# Side-chain replacements in a minibinder against 7,8-dihydroneopterin aldolase

The target was 7,8-dihydroneopterin aldolase from Opitutaceae.

Target sequence: MNARIHLRNMAFYGYHGHLTAENALGQRFQIDLTLTTDIARATKTDDLADTVDYVNIYAMCREVVEGAHVKLLETLAGRIMDRVLADFASVQKVEITIRKPSVPLPGVLDHVSLETSKSRE

Starting binder sequence: GRRRRDREELARRIREIAKVIDDPEDLLVIINIYVNYFYDADPKDREKLKRLLYKKAKELGLAETFLEKFEYYRRRQ

Co-folded model of the target and the binder:
């Protein structure tokens, strides 16, 4: 019995980017996660140990985004997905979207986003 | 509170880095940060930063882009 657990619009302040202004000033990155996990055991036991604890997912995302900065959104996404799969064994697939509002474009838009996913092998 | 204190520190950092940057891409990022975080700031503080960034935008050939971004983000509060 597979379920998809969504964490939507998690916002964290980070200094990621390749530009001096990005690394000096930072910005609020927004993250969506979707976790594919088997919930069959949890539906029978009603035990938190048998499900994915999204409080811990949120805390891990905060740690990664607020930690050492990287240049690329691809790198940031990869680190978060790797940590999800490493730390949450019941997760079979993680889907991520990262929204970056401040980009060096000579025009207007709300944000640039990267969407990707990773499955457990 | 914390939001006002964080905004004051961000304003200080913007003023410092705007004096030394000469890359249009850096300025575009700074403008986006300004419009996203200061749209609902105290009008005096918002206007002081606006004057600084607009002057820098003129120097780097981005005056029209600055005004477009400012108006776009003002409407999307």
């Amino acid at each position: 019995m597979n379920a998809r657990i969504h964490l939507r619009n998690m916002a964290f302040y980070g200094y990621h980017g390749h530009l001096t202004a990005e690394n000096a000033l930072g910005q609020r990155f927004q993250i969506d996660l979707t976790l594919t996990t088997d919930i069959a055991r949890a539906t029978k036991t009603d035990d938190l140990a048998d499900t994915v604890d999204y409080v811990n997912i949120y805390a891990m995302c905060r740690e990664v985004v607020e930690g050492a900065h990287v240049k690329l959104l691809e790198t940031l996404a990869g680190r978060i997905m790797d940590r999800v799969l490493a730390d949450f064994a019941s997760v079979q697939k993680v889907e991520i979207t990262i929204r970056k509002p401040s980009v060096p474009l000579p025009g207007v838009l709300d944000h640039v986003s990267l969407e990707t996913s990773k499955s457990r092998e | 509170g914390r939001r006002r204190r964080d905004r004051e520190e961000l304003a200080r950092r913007i003023r410092e880095i705007a004096k030394v940057i000469d890359d249009p891409e850096d300025l575009l990022v700074i403008i986006n940060i300004y419009v996203n975080y200061f749209y609902d700031a105290d009008p005096k503080d918002r206007e002081k930063l606006k004057r600084l960034l607009y002057k820098k935008a003129k120097e780097l050939g981005l005056a029209e882009t600055f005004l477009e971004k400012f108006e776009y983000y003002r409407r999307r509060q």

All structures and binding outcomes described here were computed, and none was measured experimentally.

## Helix 4 and accompanying replacements

The first design carried Tyr72Glu in binder helix 4 and ranked worse than the starting sequence, which remained the template for further replacements. The tyrosine had rested against target Val108 and Leu109 and formed a hydrogen bond with Asp110, whereas glutamate reached only Val108. Binder Glu68 and Lys69 also lost their packing against target Val108 and Gly107, respectively. A short, acidic side chain was probably a poor substitute for an aromatic ring beside a loop that offered hydrophobic surface and a negative charge.

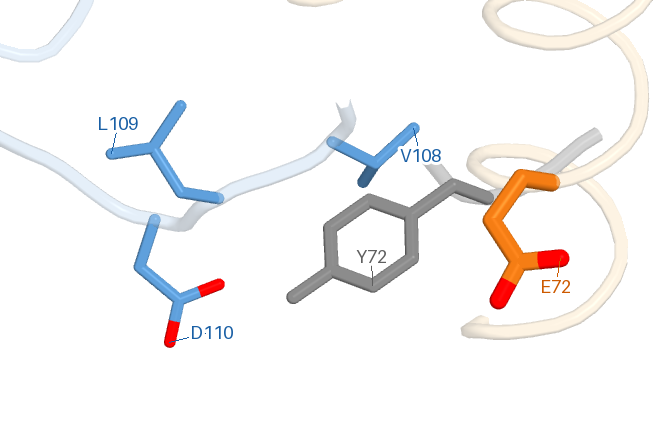
Tyr72Glu beside target Val108, Leu109 and Asp110, with the old side chain in gray, the new one in orange and target residues in blue. Here and below, any dashes link polar atoms that lie close in one sampled model; only those that persist from model to model count as bonds in the text.

Arg13Lys/Arg76Tyr was predicted to be neutral and was not retained. In helix 1, Arg13 had only grazed target Tyr15, Ala24 and Leu25, while lysine settled against Leu25. In helix 4, Tyr76 made no lasting contact in place of arginine's salt bridge to target Asp110, and binder Tyr73 lost its hydrogen bond to the backbone of target Leu109. Either these polar interactions contributed little or the new packing offset their loss.

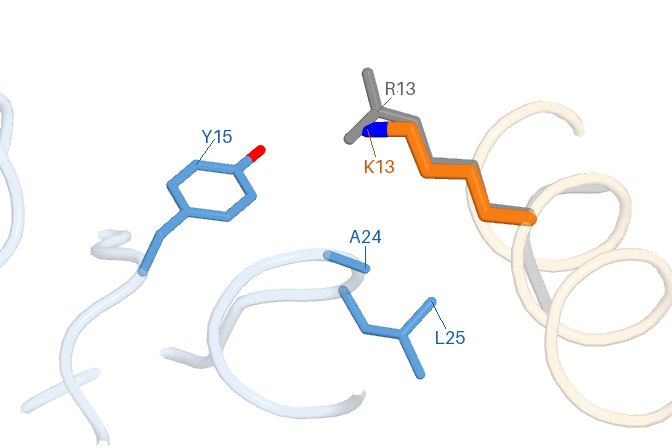
Arg13Lys with target Tyr15, Ala24 and Leu25.

Computed binding went down with Glu25Val/Tyr73Glu, and the template was unchanged. Valine at position 25, in helix 2, preserved glutamate's contacts with target Leu19 and Pro104. Glu73 gave up the tyrosine's hydrogen bond to the target Leu109 backbone, and binder Lys69 no longer lay against target Gly107. The same hydrogen bond had vanished in the preceding design without a net penalty, so its loss was an incomplete explanation. Added negative charge near target Asp110 or valine's low helix propensity may have mattered, but the two replacements were not separated.

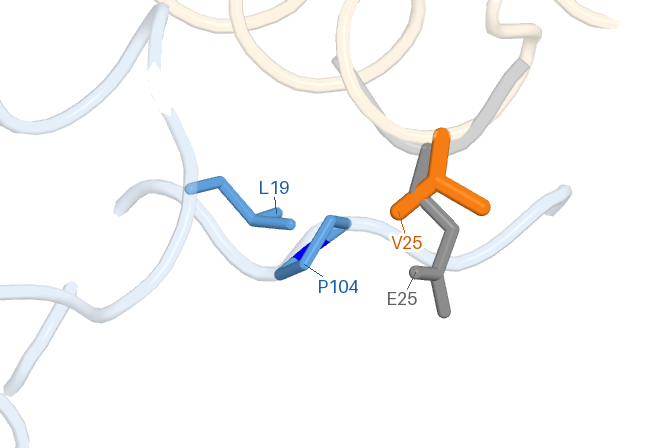
Glu25Val with target Leu19 and Pro104.

## The surface around target Leu25

Ile17Leu/Ile33Ala ranked better and became the new template. In helix 1, Ile17 had contacted target Thr20, Ala21 and Leu25; leucine kept the latter two and exchanged Thr20 for Ala24. In helix 2, shortening Ile33 to alanine left only a slight touch on target Leu25, and binder Ile30 lost contact with target Ala21. The gain therefore did not appear to come from more extensive packing. Leucine and alanine both suit helices better than isoleucine and may have eased the fit around this nonpolar patch, although neither could be credited individually.

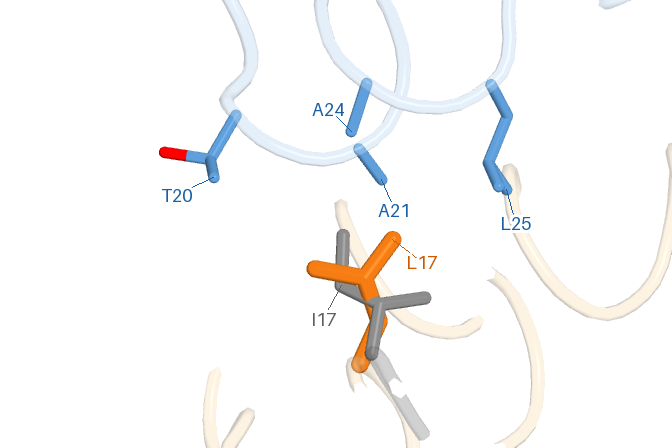
Ile17Leu with target Thr20, Ala21, Ala24 and Leu25.

The Leu10Gly/Leu17Phe design was predicted to impair binding and was set aside. Glycine removed most of the contact between position 10, in helix 1, and target Leu25. Phe17 met target Thr20, Ala24 and Leu25 but no longer Ala21. In helix 2, binder Glu25 lost contact with target Leu19 and Asp26 lost its hydrogen bond to the target Thr20 backbone, while Ala33 gained contact with target Leu25 and Tyr37 with target Gln27 and Arg28. These shifts suggested a change in how the binder sat, caused by the bulkier ring, the flexible glycine or both.

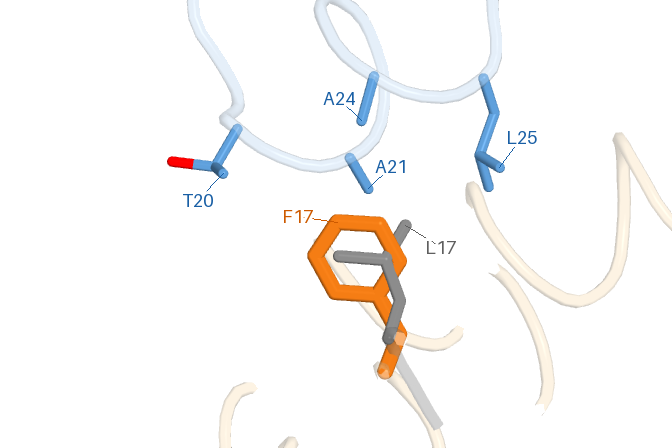
Leu17Phe with target Thr20, Ala21, Ala24 and Leu25.

## Helix 2 and the interface margins

Asp26Glu left computed binding about the same and was not adopted. Aspartate in helix 2 had formed hydrogen bonds to the backbone of target Thr20 and Ala21, at the start of a short helix where exposed amide groups typically favor an acceptor. Glutamate preserved these bonds, while its packing moved from Ala21 to Leu19 and Thr20, and binder Ala33 gained contact with target Leu25. The site evidently had room for a longer side chain that still presented a carboxylate.

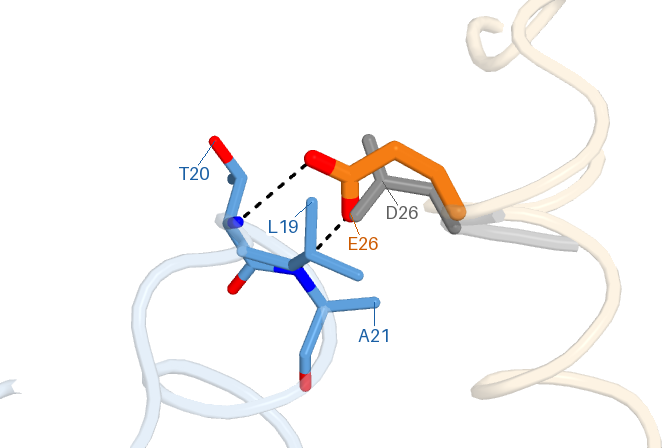
Asp26Glu with target Leu19, Thr20 and Ala21.

Glu25Tyr ranked level with the template, which was kept. In this template glutamate contacted target Leu19, and the tyrosine reached both Leu19 and Pro104. Aromatic rings often stack favorably against proline, but the added contact brought no clear predicted benefit. Position 25 thus appeared to need neither a negative charge nor a large ring.

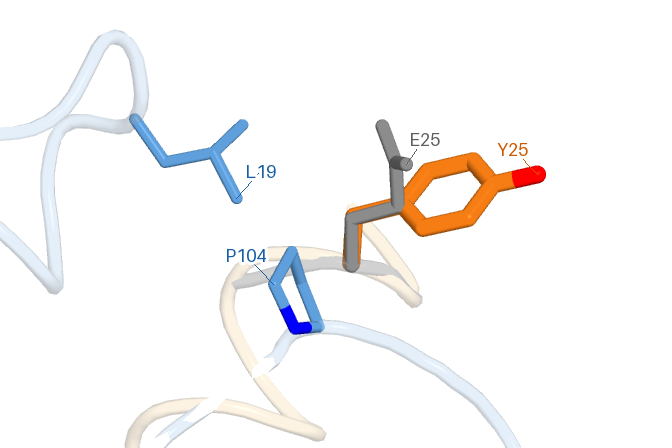
Glu25Tyr with target Leu19 and Pro104.

Arg13Gln/Leu62Glu was predicted to be deleterious and was discarded. Glutamine maintained the hydrogen bond that Arg13 made to the target Ala24 backbone in this template, and position 62, in helix 4, only brushed target Pro106 before and after. The contacts did not explain the decline. Removing a positive charge or placing a carboxylate at a formerly hydrophobic position may have contributed.

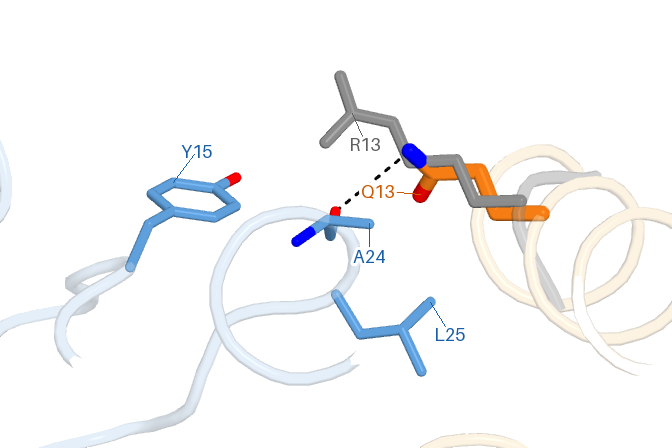
Arg13Gln with target Tyr15, Ala24 and Leu25.

With Asp40Asn, the ranking was essentially unchanged, and aspartate was retained. Neither side chain at this binder loop position made a persistent contact with the target. Exchanging a carboxylate for an amide of similar size presumably mattered little away from the interface.

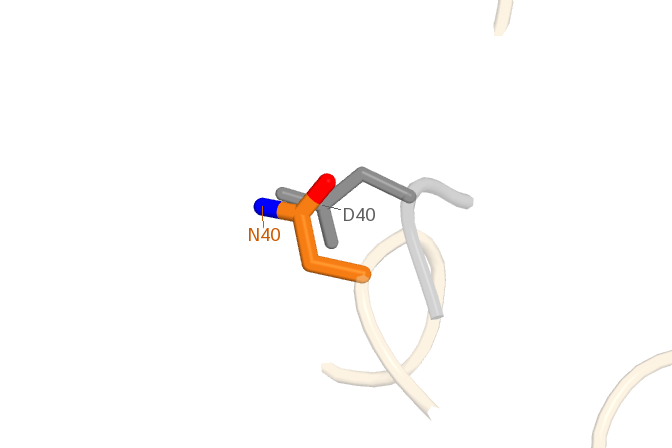
Asp40Asn, with no target residue close enough to be drawn.

Tyr37Met/Arg76Lys was predicted to be neutral and was not carried forward. Tyr37, in helix 2, had only skimmed target Tyr13, Gln27 and Arg28 in this template, and methionine made no sustained contact. Lys76 preserved the salt bridge to target Asp110. The result was consistent with losing a marginal contact and exchanging one cation for another.

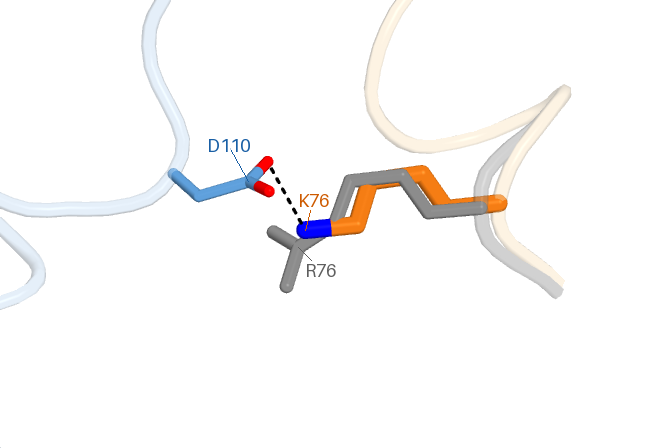
Arg76Lys with target Asp110.

## Contacts with target residues 19–24 and 102–110

Computed binding fell sharply with Asp26Trp, and the template stood. Tryptophan lay against target Thr20, Ala21 and Ala24 but could not reproduce aspartate's hydrogen bonds to the backbone. Binder Ile14 lost contact with target Leu25, and Asn32 with target Ser102. A new salt bridge from binder Arg2 to target Glu66 and a contact between binder Val29 and target Leu25 did not compensate. The indole probably both deprived the target backbone of an acceptor and disturbed the neighboring fit.

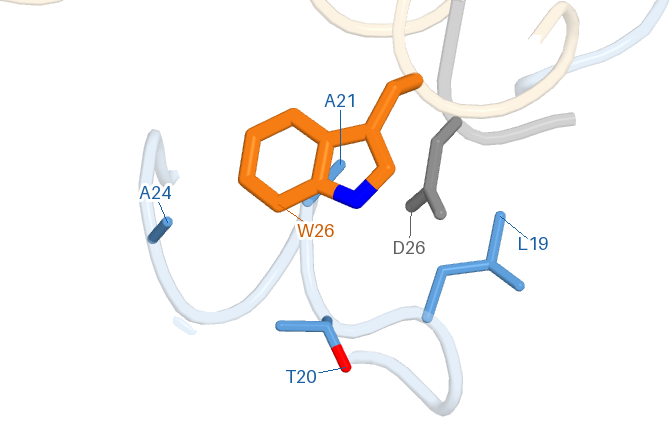
Asp26Trp with target Leu19, Thr20, Ala21 and Ala24.

Leu28Trp ranked far worse than the template and was dropped. Both side chains at this helix 2 position contacted target Pro104, Leu105 and Pro106, so the larger ring found no new partner. Binder Asp26 lost its hydrogen bond to the target Thr20 backbone and Glu68 lost contact with target Val108, although Ala33 gained contact with target Leu25. Tryptophan may have been too large for the space against this proline-rich loop, displacing interactions on either side.

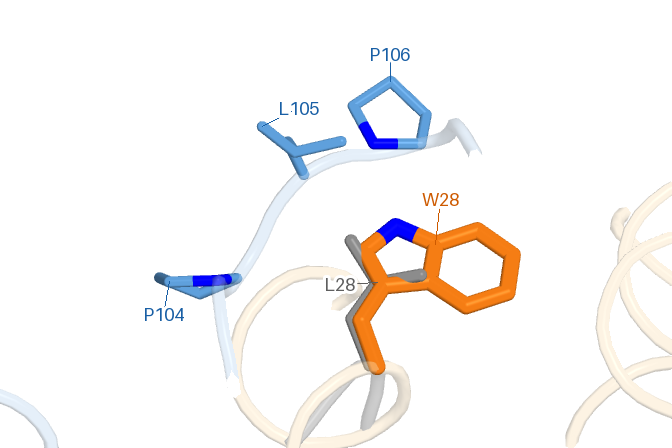
Leu28Trp with target Pro104, Leu105 and Pro106.

Glu68Leu/Tyr72Gly, both in helix 4, was predicted to impair binding, leaving the template as it was. Leucine kept glutamate's contact with target Val108. Glycine abolished the tyrosine's contacts with target Val108, Leu109 and Asp110, and the salt bridge from binder Arg76 to Asp110 also disappeared. Given the earlier Tyr72Glu result, loss of the ring was the likelier cause, perhaps compounded by glycine loosening the helix, but the effect of Leu68 was not isolated.

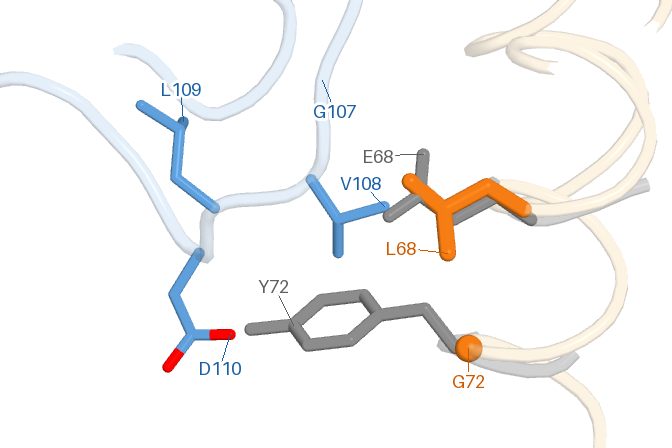
Glu68Leu/Tyr72Gly with target Gly107, Val108, Leu109 and Asp110.

The Asp26Leu design ranked worse and was not kept. Leucine touched target Leu19 and Ala21 but formed none of aspartate's hydrogen bonds. Binder Val29 lost contact with target Pro104, while Tyr37 gained contact with target Gln27 and Arg28. Because glutamate had been tolerated and both hydrophobic replacements had not, position 26 appeared to depend on accepting hydrogen bonds from the target backbone. The milder penalty for leucine than for tryptophan may have reflected its smaller size.

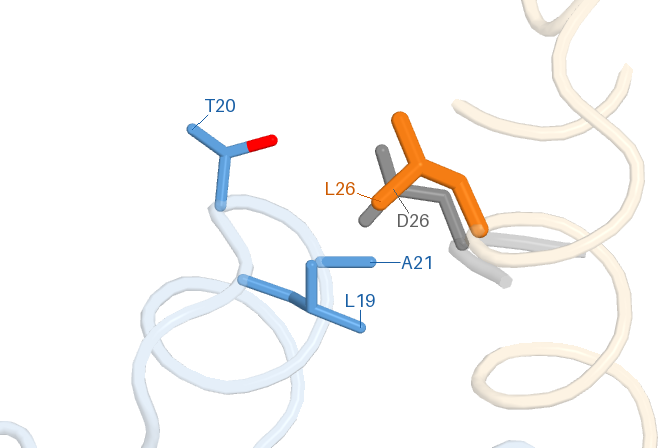
Asp26Leu with target Leu19, Thr20 and Ala21.

## The binder's N-terminal loop and helix 1

Arg5Pro was predicted to improve binding, and this design became the template. Arg5, in the N-terminal loop, had made no stable target contact, whereas proline rested against the ring of target Tyr13. Its neighbors also engaged: binder Arg2 lay against target Tyr15 and formed a hydrogen bond to the target Asn23 backbone, and the backbone of binder Arg3 bonded to Tyr15. Binder Asn32 lost its packing against target Ser102. Proline probably supplied a nonpolar surface for the aromatic ring while restricting the loop to a shape that suited the target.

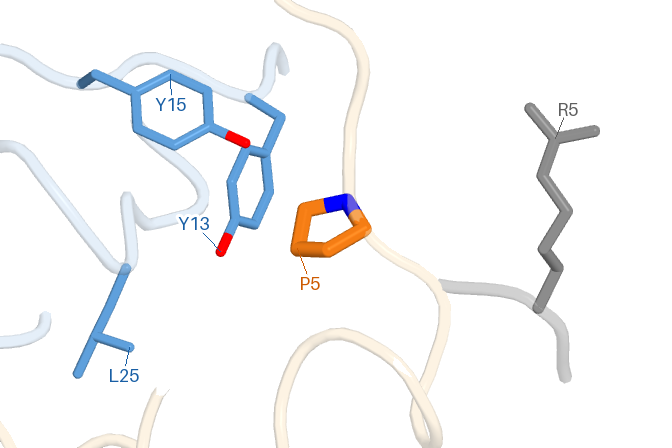
Arg5Pro with target Tyr13, Tyr15 and Leu25, the old binder laid onto the new pose.

Leu10Gln/Asp22Glu produced no appreciable change in computed binding and was not retained. Glutamine kept leucine's contact with target Leu25 and added hydrogen bonds to that residue's backbone and to target Tyr13. Binder Arg13 also came to rest against target Leu25, while position 22, in a loop, made no lasting contact with either side chain. The new hydrogen bonds may have only balanced the cost of burying a polar amide in place of leucine.

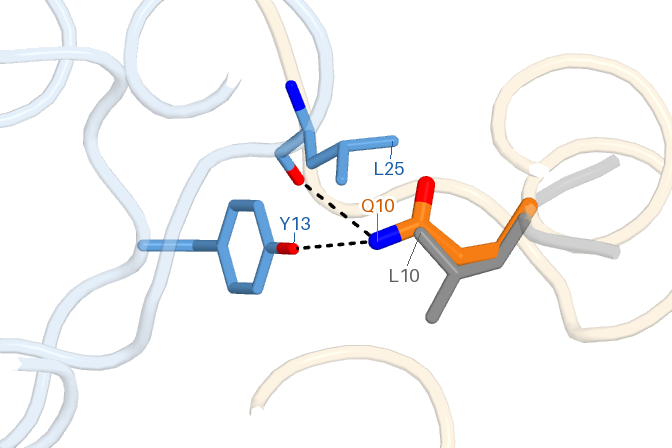
Leu10Gln with target Tyr13 and Leu25.

## The interface as a whole

The best design carried Arg5Pro/Ile17Leu/Ile33Ala. It ranked far better than the starting binder, and its interface was predicted with confidence.

Final binder sequence: GRRRPDREELARRIRELAKVIDDPEDLLVIINAYVNYFYDADPKDREKLKRLLYKKAKELGLAETFLEKFEYYRRRQ

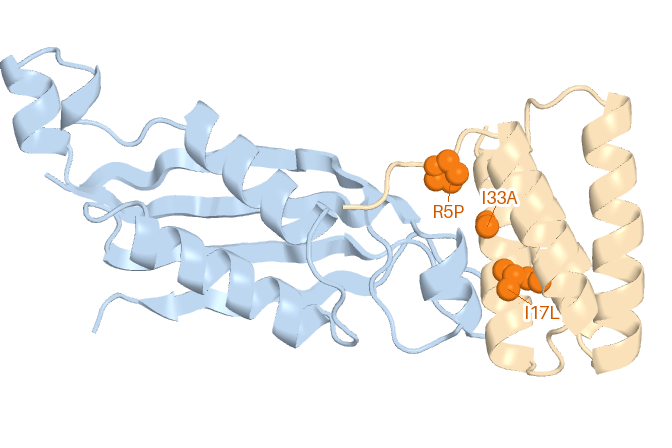
The final complex, with the target in pale blue, the binder in pale orange and the side chains that differ from the start as orange spheres.

The predictions favored moderately sized aliphatic side chains over the target's nonpolar patches. Binder Leu10, Ile14, Leu17 and Ile30 surrounded target Leu25, with Leu17 preferred in combination with a small Ala33. Binder Leu28 fitted target Pro104 to Pro106, and Val29 lay between target Ala21 and Pro104. Binder Asn32 and Lys69 bonded to the backbone of the target's proline-rich loop, though neither was varied.

The clearest preferences were for a carboxylate at binder position 26, facing the backbone of target Thr20 and Ala21, and for tyrosine at position 72, spanning target Val108 to Asp110. Proline at position 5 was favored against target Tyr13, where it drew the N-terminal loop into the interface. Positions 25, 37, 40 and 76 tolerated some variation, as did position 10 when its side chain still reached target Leu25. The predictions argued most strongly against tryptophan at positions 26 and 28, and also against leucine at position 26 and removal of the ring at position 72.